# Side-chain swaps in an antibody Fv against acylphosphatase

The target is acylphosphatase from Bacillaceae: MKTIHLIVHGHVQGVGFRYFAQTAALSEKVSGWVKNKEDGTVEAVAQGTENQLQSFVHTLRSGNRYARVEEIKVREADQNQAYADFKIIR

The starting Fv, with heavy (HC) and light (LC) chains each numbered sequentially, is: VH: QVQLVQSGAEVKKPGASVKVSCKASGYTFTHASMNWVRQAPGQGLEWMGDIFTGNGGTQYDKKFQGRVTMTRDTSISTAYMELSRLRSDDTAVYYCARQPFEIYTDNPMDVWGQGTTVTVSS VL: DIQMTQSPSFLSASVGDRVTITCRASQGINKKLAWYQQKPEKAPKRLIYAASTLQSGVPSRFSGSGSGTEFTLTISSLQPEDFATYYCQQYRNKPYTFGQGTKLEIK

Modelled complex:
């Protein structure tokens, strides 16, 4: 089990991207959360196996019909909290 | 060493379909996308789409949407590209190309197959 | 879609020459730019990725530079084996797109 922190850049707010991320997380069995930031980016934390996280990040980089993902900055995060589901915050 | 070996040349009639295979070796097959790129005689390179071999997810250039299907078989480390309703302007060399997937960075295609010539003629 | 325009389309030069090929993107692509070399009847070979990172095993006479919309590939001292067609490719956004190619011939 790994935890990663993501910042998603692009045309990613106001286009259903957080719902898209939650749907992708449920499909890949990834837990964590997603939220919009004031700077126009989307922030997420994702927790799962390496293979689950690979599929999740790949799906997010592809974007949805309305979102254009330009870059996702990913960092490994400390695993000091376990998440039971994947929540949209705010 | 990473290697991609493609199926042999094909001659097809207009309206038919072609399915090209790409067998991978030398890396973890499910940790990359397989891209398909074609090159008509005397022309440049044209990206057709890709498949993430980890989960089978695909993206296609809109030019091929509805005519192309990309699949993979992880048990034999092989990717496939099928193009239907062939026309004479589909005559090209078709390449598979590995795109390594890394969580922390984007990578372009690095290793290419030898190419498969598809000729569409009456 | 992001359009990639290479110049020149055709280039003739002598062994030992310094050669520069340029590539322009219709939108900013940061450094998400690769250069490929293709010899006749062969598959493309990656030379450079991330605009300026040289692929392992590629001779140091090859170099790349640029960011945003303008990029260059430079061969500092042209060798006979460098006869090929060169393509730039953006990988910022799908669909991935290539420049139209630069055919380099050795005099």
């Amino acid at each position: 089990m790994k935890t990663i922190h993501l910042i998603v850049h692009g045309h990613v707010q106001g286009v259903g991207f957080r719902y898209f991320a939650q749907t992708a997380a449920l499909s890949e069995k990834v837990s964590g959360w997603v939220k919009n930031k004031e700077d126009g980016t989307v922030e997420a934390v994702a927790q799962g196996t390496e293979n689950q996280l690979q599929s999740f990040v790949h799906t997010l980089r592809s974007g949805n019909r309305y979102a254009r993902v330009e870059e996702i900055k990913v960092r490994e995060a400390d695993q000091n909290q376990a998440y039971a589901d994947f929540k949209i915050i705010r | 060493q990473v290697q991609l070996v493609q199926s042999g040349a094909e001659v097809k009639k207009p309206g038919a379909s072609v399915k090209v295979s790409c067998k991978a070796s030398g890396y973890t097959f499910t940790h990359a996308s397989m891209n398909w790129v074609r090159q008509a005689p005397g022309q440049g390179l044209e990206w057709m789409g890709d498949i993430f071999t980890g989960n089978g997810g695909t993206q296609y250039d809109k030019k091929f949407q509805g005519r192309v299907t990309m699949t993979r078989d992880t048990s034999i480390s092989t990717a496939y590209m099928e193009l239907s309703r062939l026309r004479s302007d589909d005559t090209a060399v078709y390449y598979c190309a590995r795109q390594p997937f890394e969580i922390y960075t984007d990578n372009p295609m690095d290793v290419w197959g030898q190419g498969t010539t598809v000729t569409v003629s009456s | 879609d992001i359009q990639m325009t290479q110049s020149p389309s055709f280039l003739s030069a002598s062994v030992g020459d310094r050669v520069t090929i340029t590539c322009r993107a219709s939108q900013g692509i940061n450094k998400k730019l690769a250069w490929y070399q293709q010899k006749p009847e062969k598959a493309p070979k990656r030379l450079i990725y991330a605009a300026s990172t040289l692929q392992s095993g590629v001779p140091s006479r090859f170099s790349g530079s640029g960011s945003g919309t303008e990029f260059t590939l430079t061969i500092s001292s042209l060798q006979p084996e460098d006869f090929a067609t060169y393509y730039c490719q953006q990988y910022r956004n799908k669909p991935y797109t290539f420049g139209q190619g630069t055919k380099l011939e050795i005099k």

All structures and binding changes here are computed predictions, not laboratory measurements.

## HC Thr30 to Asn, HC Phe101 to Ser

Problem: How do two small polar replacements affect the starting template?

Solution: The mutant is computed to be neutral. HC Ser101 trades the ring's packing on target Gln54, Val57 and His58 for a hydrogen bond to Gln54, while HC Asn30 grazes target Asn51. New hydrogen bonds to target His58 elsewhere may compensate.

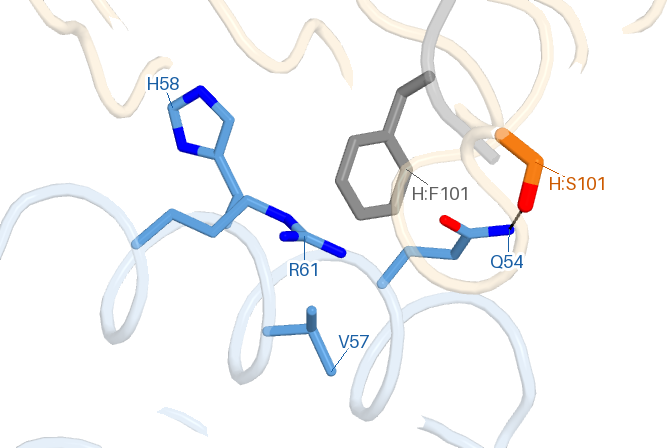
HC Phe101 (gray) to Ser (orange), with target Gln54, Val57, His58 and Arg61 (blue). Each close-up shows one of several predicted models, with close polar atoms joined by dashes; the text counts only contacts that most of the models share.

## HC Glu102 to Trp

Problem: What does a bulky aromatic do here in CDR-H3?

Solution: The calculation is indifferent. Both residues hydrogen-bond to target Arg61 through their backbone, which may explain why the side chain matters little.

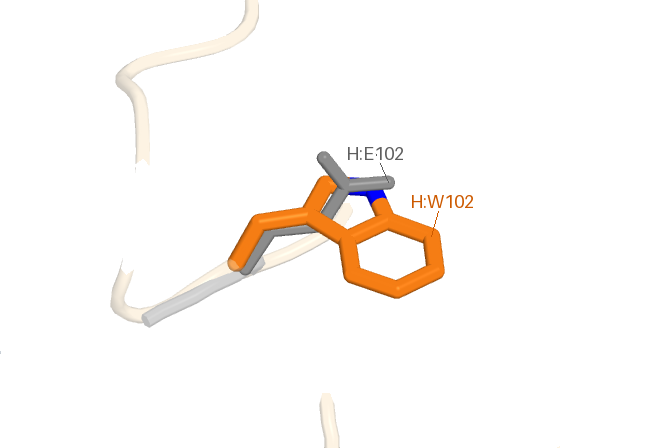
HC Glu102 to Trp, with no target residue close enough to draw.

## HC Ile103 to Leu, LC Tyr91 to Leu

Problem: Does leucine suit both CDR3 loops?

Solution: The pair is expected to hurt. HC Ile103 originally packs against target Leu53, Gln54 and Val74, while LC Tyr91 lacks steady contact. The mutant cannot be placed reliably, so contacts cannot assign blame.

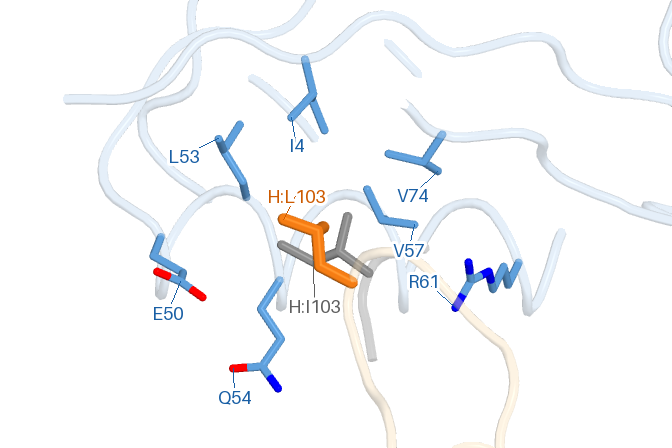
HC Ile103 to Leu, with target Leu53, Gln54 and Val74.

## HC His31 to Lys, HC Thr105 to Ser

Problem: What follows from lysine in CDR-H1 and serine in CDR-H3?

Solution: Predicted binding stays level. HC Lys31 rests against target Gln54, which histidine only brushed, and HC Ser105, like threonine, scarcely reaches target Arg61.

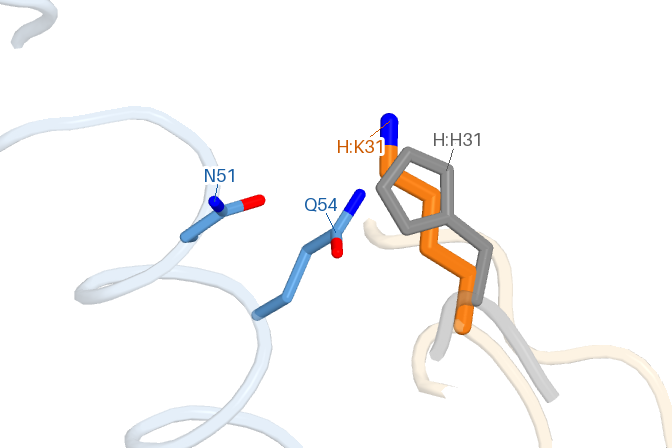
HC His31 to Lys, with target Asn51 and Gln54.

## HC Ile103 to Leu, LC Arg92 to Phe

Problem: How does this leucine fare alongside phenylalanine in CDR-L3?

Solution: The mutant ties by the score. HC Leu103 packs against target Ile4, Leu53 and Val57. LC Phe92 loses arginine's salt bridge and hydrogen bond to target Glu70 but keeps the packing. This tolerance hints that LC Tyr91 to Leu caused the earlier setback.

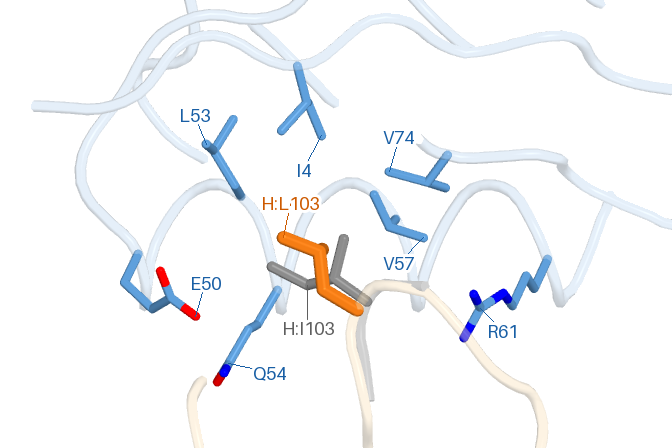
HC Ile103 to Leu, with target Ile4, Leu53 and Val57.

## HC Phe101 to Tyr

Problem: What does one added hydroxyl do?

Solution: The swap is disfavored by the calculation, and no dependable pose emerges. The hydroxyl may fit poorly where phenylalanine meets target Gln54, Val57 and His58.

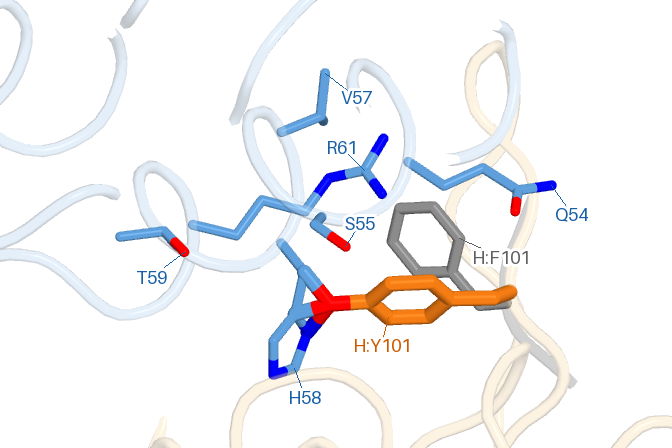
HC Phe101 to Tyr, with target Gln54, Val57 and His58.

## LC Asn93 to Ser

Problem: Does shortening this CDR-L3 residue matter?

Solution: It is expected to make little difference. Asparagine skims target Arg68, Val69 and Glu70, and serine only Val69, so little contact is at stake.

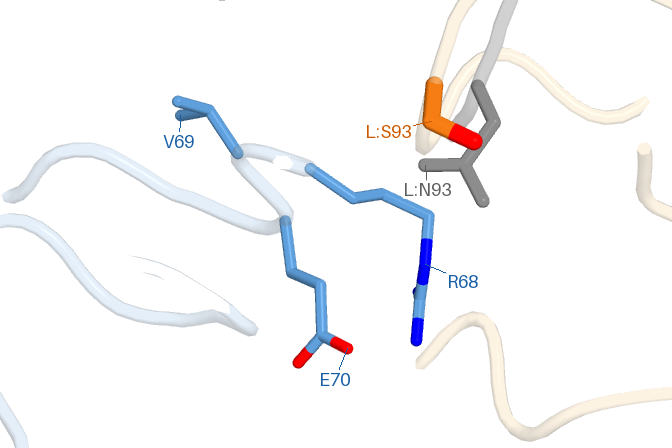
LC Asn93 to Ser, with target Arg68, Val69 and Glu70.

## HC Phe52 to Thr, HC Tyr104 to Lys

Problem: What happens when CDR-H2 and CDR-H3 each lose a ring?

Solution: The computed result is about even. Packing fades between HC position 52 and target Ser55 and His58, and between HC position 104 and target Val74 through Glu76. New packing elsewhere, on target Asn51 and Ser55, may offset this.

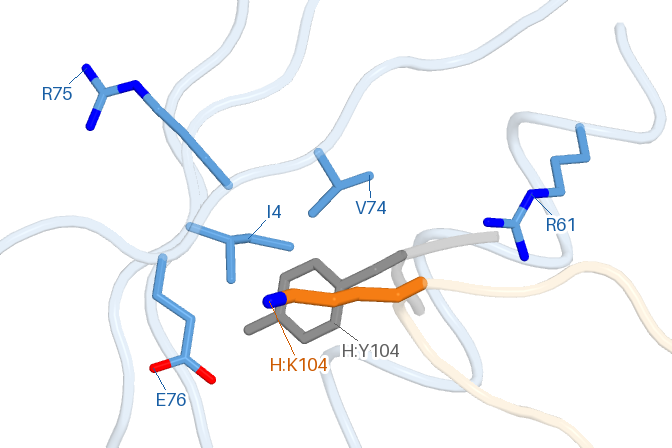
HC Tyr104 to Lys, with target Val74, Arg75 and Glu76.

## HC Gly54 to Leu, LC Arg92 to Leu

Problem: Do leucines suit CDR-H2 and CDR-L3?

Solution: The pair is computed to be favorable, and this mutant becomes the template. HC Leu54 reaches target Asn51, where glycine had no steady contact. LC Leu92 gives up the salt bridge to target Glu70 but lies against Arg68 and Glu70. Added packing probably helps, though neither swap is isolated.

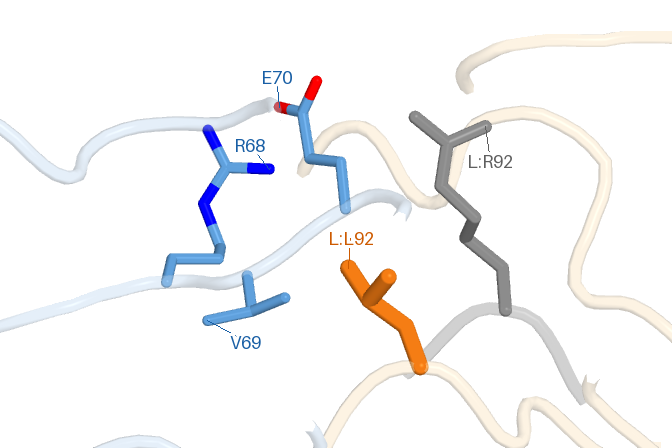
LC Arg92 to Leu, with target Arg68, Val69 and Glu70.

## LC Lys94 to Tyr

Problem: How does a ring compare with lysine in CDR-L3?

Solution: Tyrosine is favored by the calculation and joins the template. Lysine only grazes target His58 and Ser62, whereas tyrosine settles against Ser62. That packing apparently outweighs contacts lost by HC Phe52 and HC Gln59.

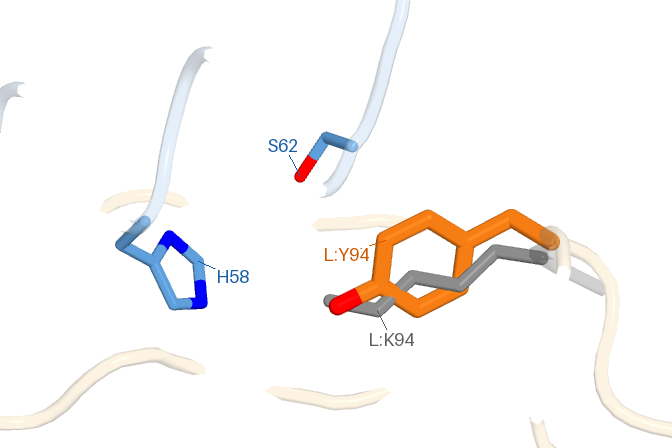
LC Lys94 to Tyr, with target His58 and Ser62.

## HC Ser33 to Tyr, LC Asn93 to Gly

Problem: What if CDR-H1 gains bulk while CDR-L3 sheds it?

Solution: The mutant is far inferior by the score. HC Tyr33 adds packing and a hydrogen bond at target His58, which serine hardly touched, but LC Gly93 loses asparagine's packing on target Arg68. Crowding or a looser loop could be responsible.

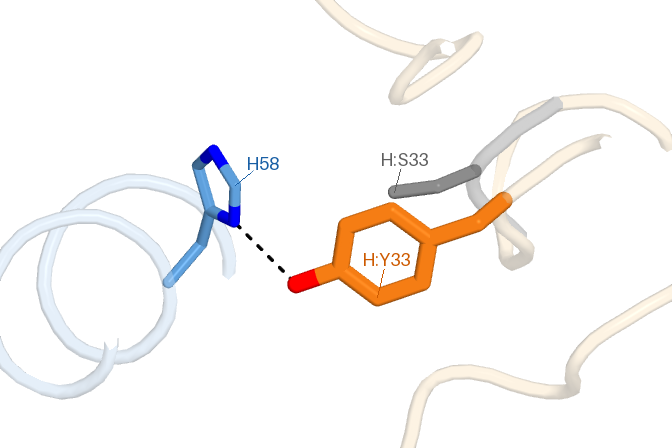
HC Ser33 to Tyr, with target His58.

## HC His31 to Lys, HC Glu102 to Ser

Problem: What does a more positive heavy chain do?

Solution: The pair is expected to help greatly, and both swaps enter the template. Where histidine brushed target Gln54, HC Lys31 forms a salt bridge with target Glu50. HC Ser102 keeps the backbone hydrogen bond to target Arg61. Better charge matching is plausible, but lysine made no such bridge in the earlier neutral mutant, so it cannot take sole credit.

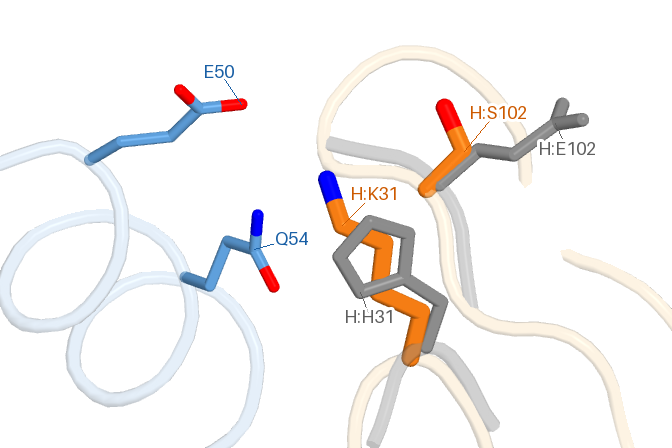
HC His31 to Lys and HC Glu102 to Ser, with target Glu50 and Gln54.

## HC Phe52 to Tyr, LC Gly28 to Asn

Problem: Do extra polar groups suit CDR-H2 and CDR-L1?

Solution: They are computed to be unfavorable. HC Tyr52 stays against target His58 and adds a hydrogen bond to Gln54, but LC Asn28 loses glycine's backbone hydrogen bond to target Arg68, possibly the costlier change.

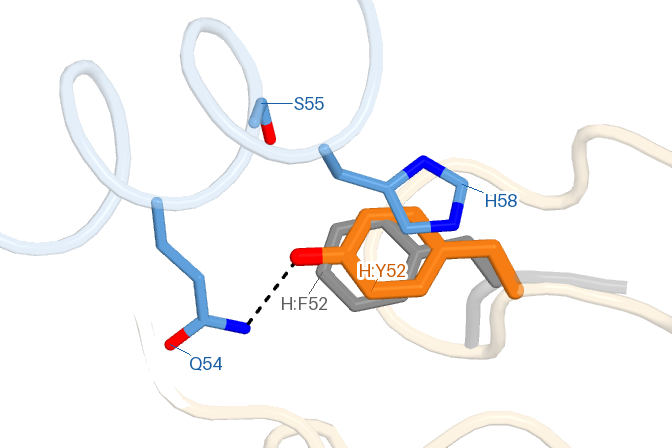
HC Phe52 to Tyr, with target Gln54, Ser55 and His58.

## HC Leu54 to Arg, HC Phe101 to Leu

Problem: How do these helix-facing replacements fare?

Solution: The calculation strongly disfavors them. HC Arg54 still meets target Asn51, but HC Leu101 retains only target His58 of the ring's partners. The pose shifts, and losing the bridge to target Glu50 and HC Ile103's packing on target Val57 and Val74 probably contributes.

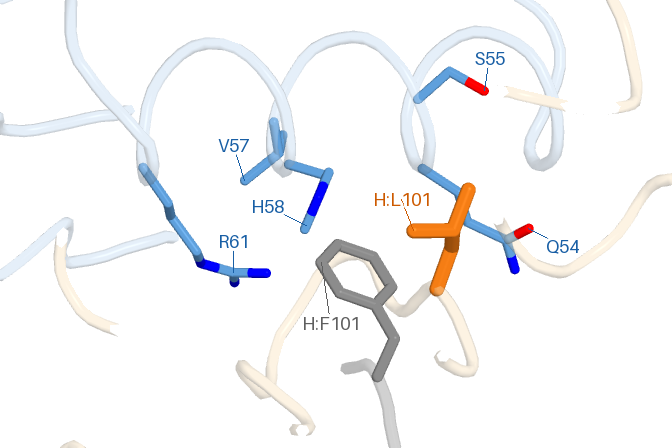
HC Phe101 to Leu, with target Gln54, Val57 and His58.

## HC Phe52 to Thr

Problem: What does this swap do alone in the current template?

Solution: It is expected to hurt badly. Threonine merely skims target His58, where the ring packed, and contacts elsewhere with target Glu50 and Val57 disappear. An earlier mutant tolerated this swap, so the ring's value seems to depend on its surroundings.

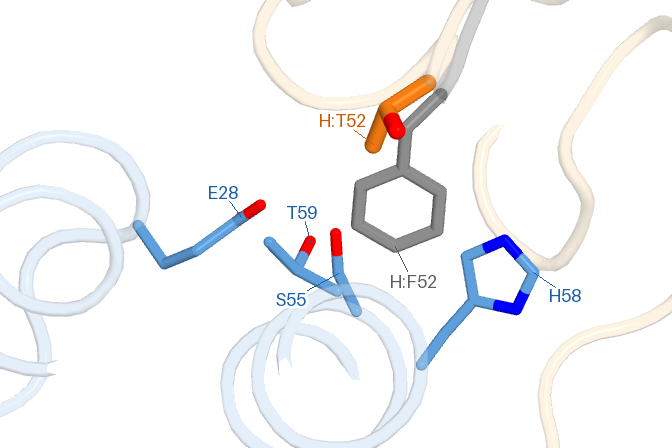
HC Phe52 to Thr, the old binder overlaid on the new pose, with target Glu28, Ser55, His58 and Thr59.

## HC Ile103 to Lys, LC Tyr94 to Leu

Problem: What follows from lysine in CDR-H3 and leucine in CDR-L3?

Solution: The mutant is computed to be highly unfavorable and has no trustworthy pose. Lysine may bury a charge where isoleucine meets target Val57 and Val74, and the ring against target Ser62 is also gone.

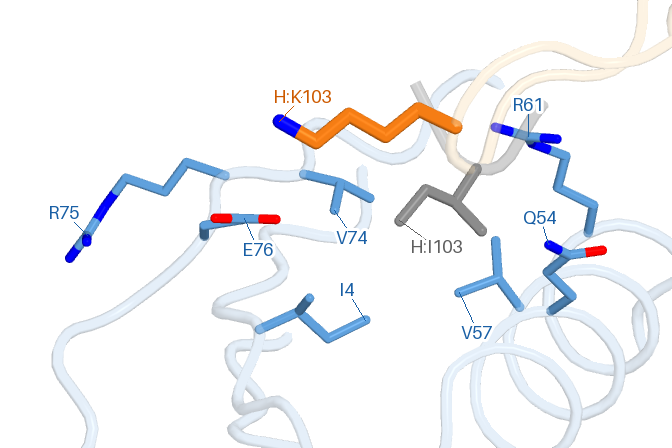
HC Ile103 to Lys, overlaid on the template's pose, with target Gln54, Val57 and Val74.

## HC Phe52 to Gln, LC Lys32 to His

Problem: Do glutamine in CDR-H2 and histidine in CDR-L1 suit the target?

Solution: The pair is markedly inferior by the score. The swaps remove the ring on target His58 and the lysine bridging to target Glu71. Either could matter, but the mutant's placement is too uncertain to tell.

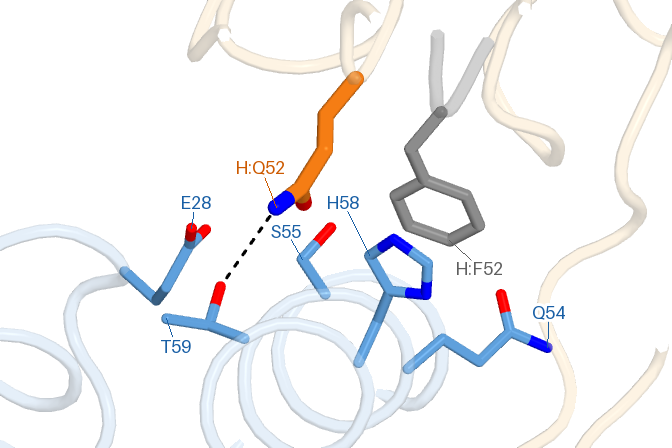
HC Phe52 to Gln, with target Ser55 and His58.

## HC Phe101 to Tyr, LC Leu92 to Val

Problem: How do two conservative swaps combine?

Solution: They are heavily disfavored by the calculation. LC Val92 still packs against target Glu70. HC Tyr101 hydrogen-bonds to the target helix backbone but leaves target Val57, and the bridge to target Glu50 breaks. Tyrosine's earlier result alone makes it the likelier cause.

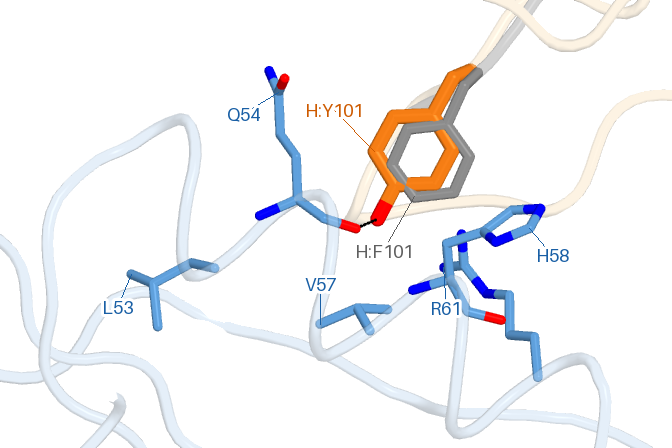
HC Phe101 to Tyr, with target Gln54, Val57 and His58.

## What the predictions favor

The best design, far superior to the start in predicted binding, carries HC His31 to Lys, HC Gly54 to Leu, HC Glu102 to Ser, LC Arg92 to Leu and LC Lys94 to Tyr: VH: QVQLVQSGAEVKKPGASVKVSCKASGYTFTKASMNWVRQAPGQGLEWMGDIFTLNGGTQYDKKFQGRVTMTRDTSISTAYMELSRLRSDDTAVYYCARQPFSIYTDNPMDVWGQGTTVTVSS VL: DIQMTQSPSFLSASVGDRVTITCRASQGINKKLAWYQQKPEKAPKRLIYAASTLQSGVPSRFSGSGSGTEFTLTISSLQPEDFATYYCQQYLNYPYTFGQGTKLEIK

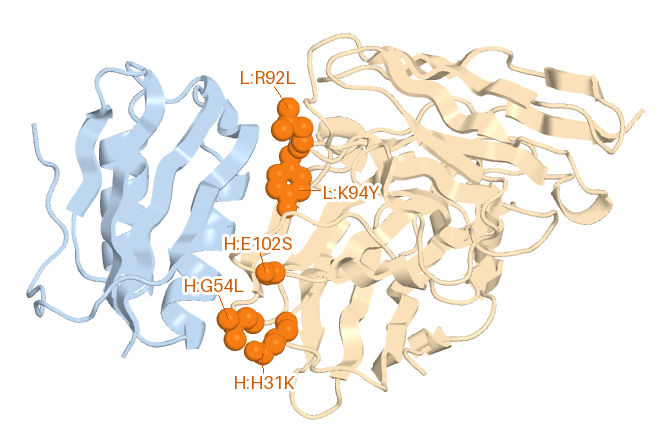
The final complex, with the target pale blue, the binder pale orange and changed side chains as orange spheres.

Along the target helix from Glu50 to Ser62, the predictions favor hydrophobic and aromatic packing: HC Leu54 on Asn51, HC Phe52 on His58, HC Phe101 and HC Ile103 around Gln54 and Val57, and LC Tyr94 on Ser62. On the neighboring strand, LC Leu92 covers target Glu70. HC Lys31 and LC Lys32 pair with target Glu50 and Glu71, while HC Ser102 and LC Gly28 offer backbone hydrogen bonds to target Arg61 and Arg68.

The clearest swaps to avoid are HC Phe101 to Tyr and, in the final template, HC Phe52 to Thr. Paired swaps also caution against charge at HC position 103, bulk at HC position 33, and replacing LC Gly28 or LC Tyr91. An added hydrogen bond to the helix does not by itself ensure better predicted binding.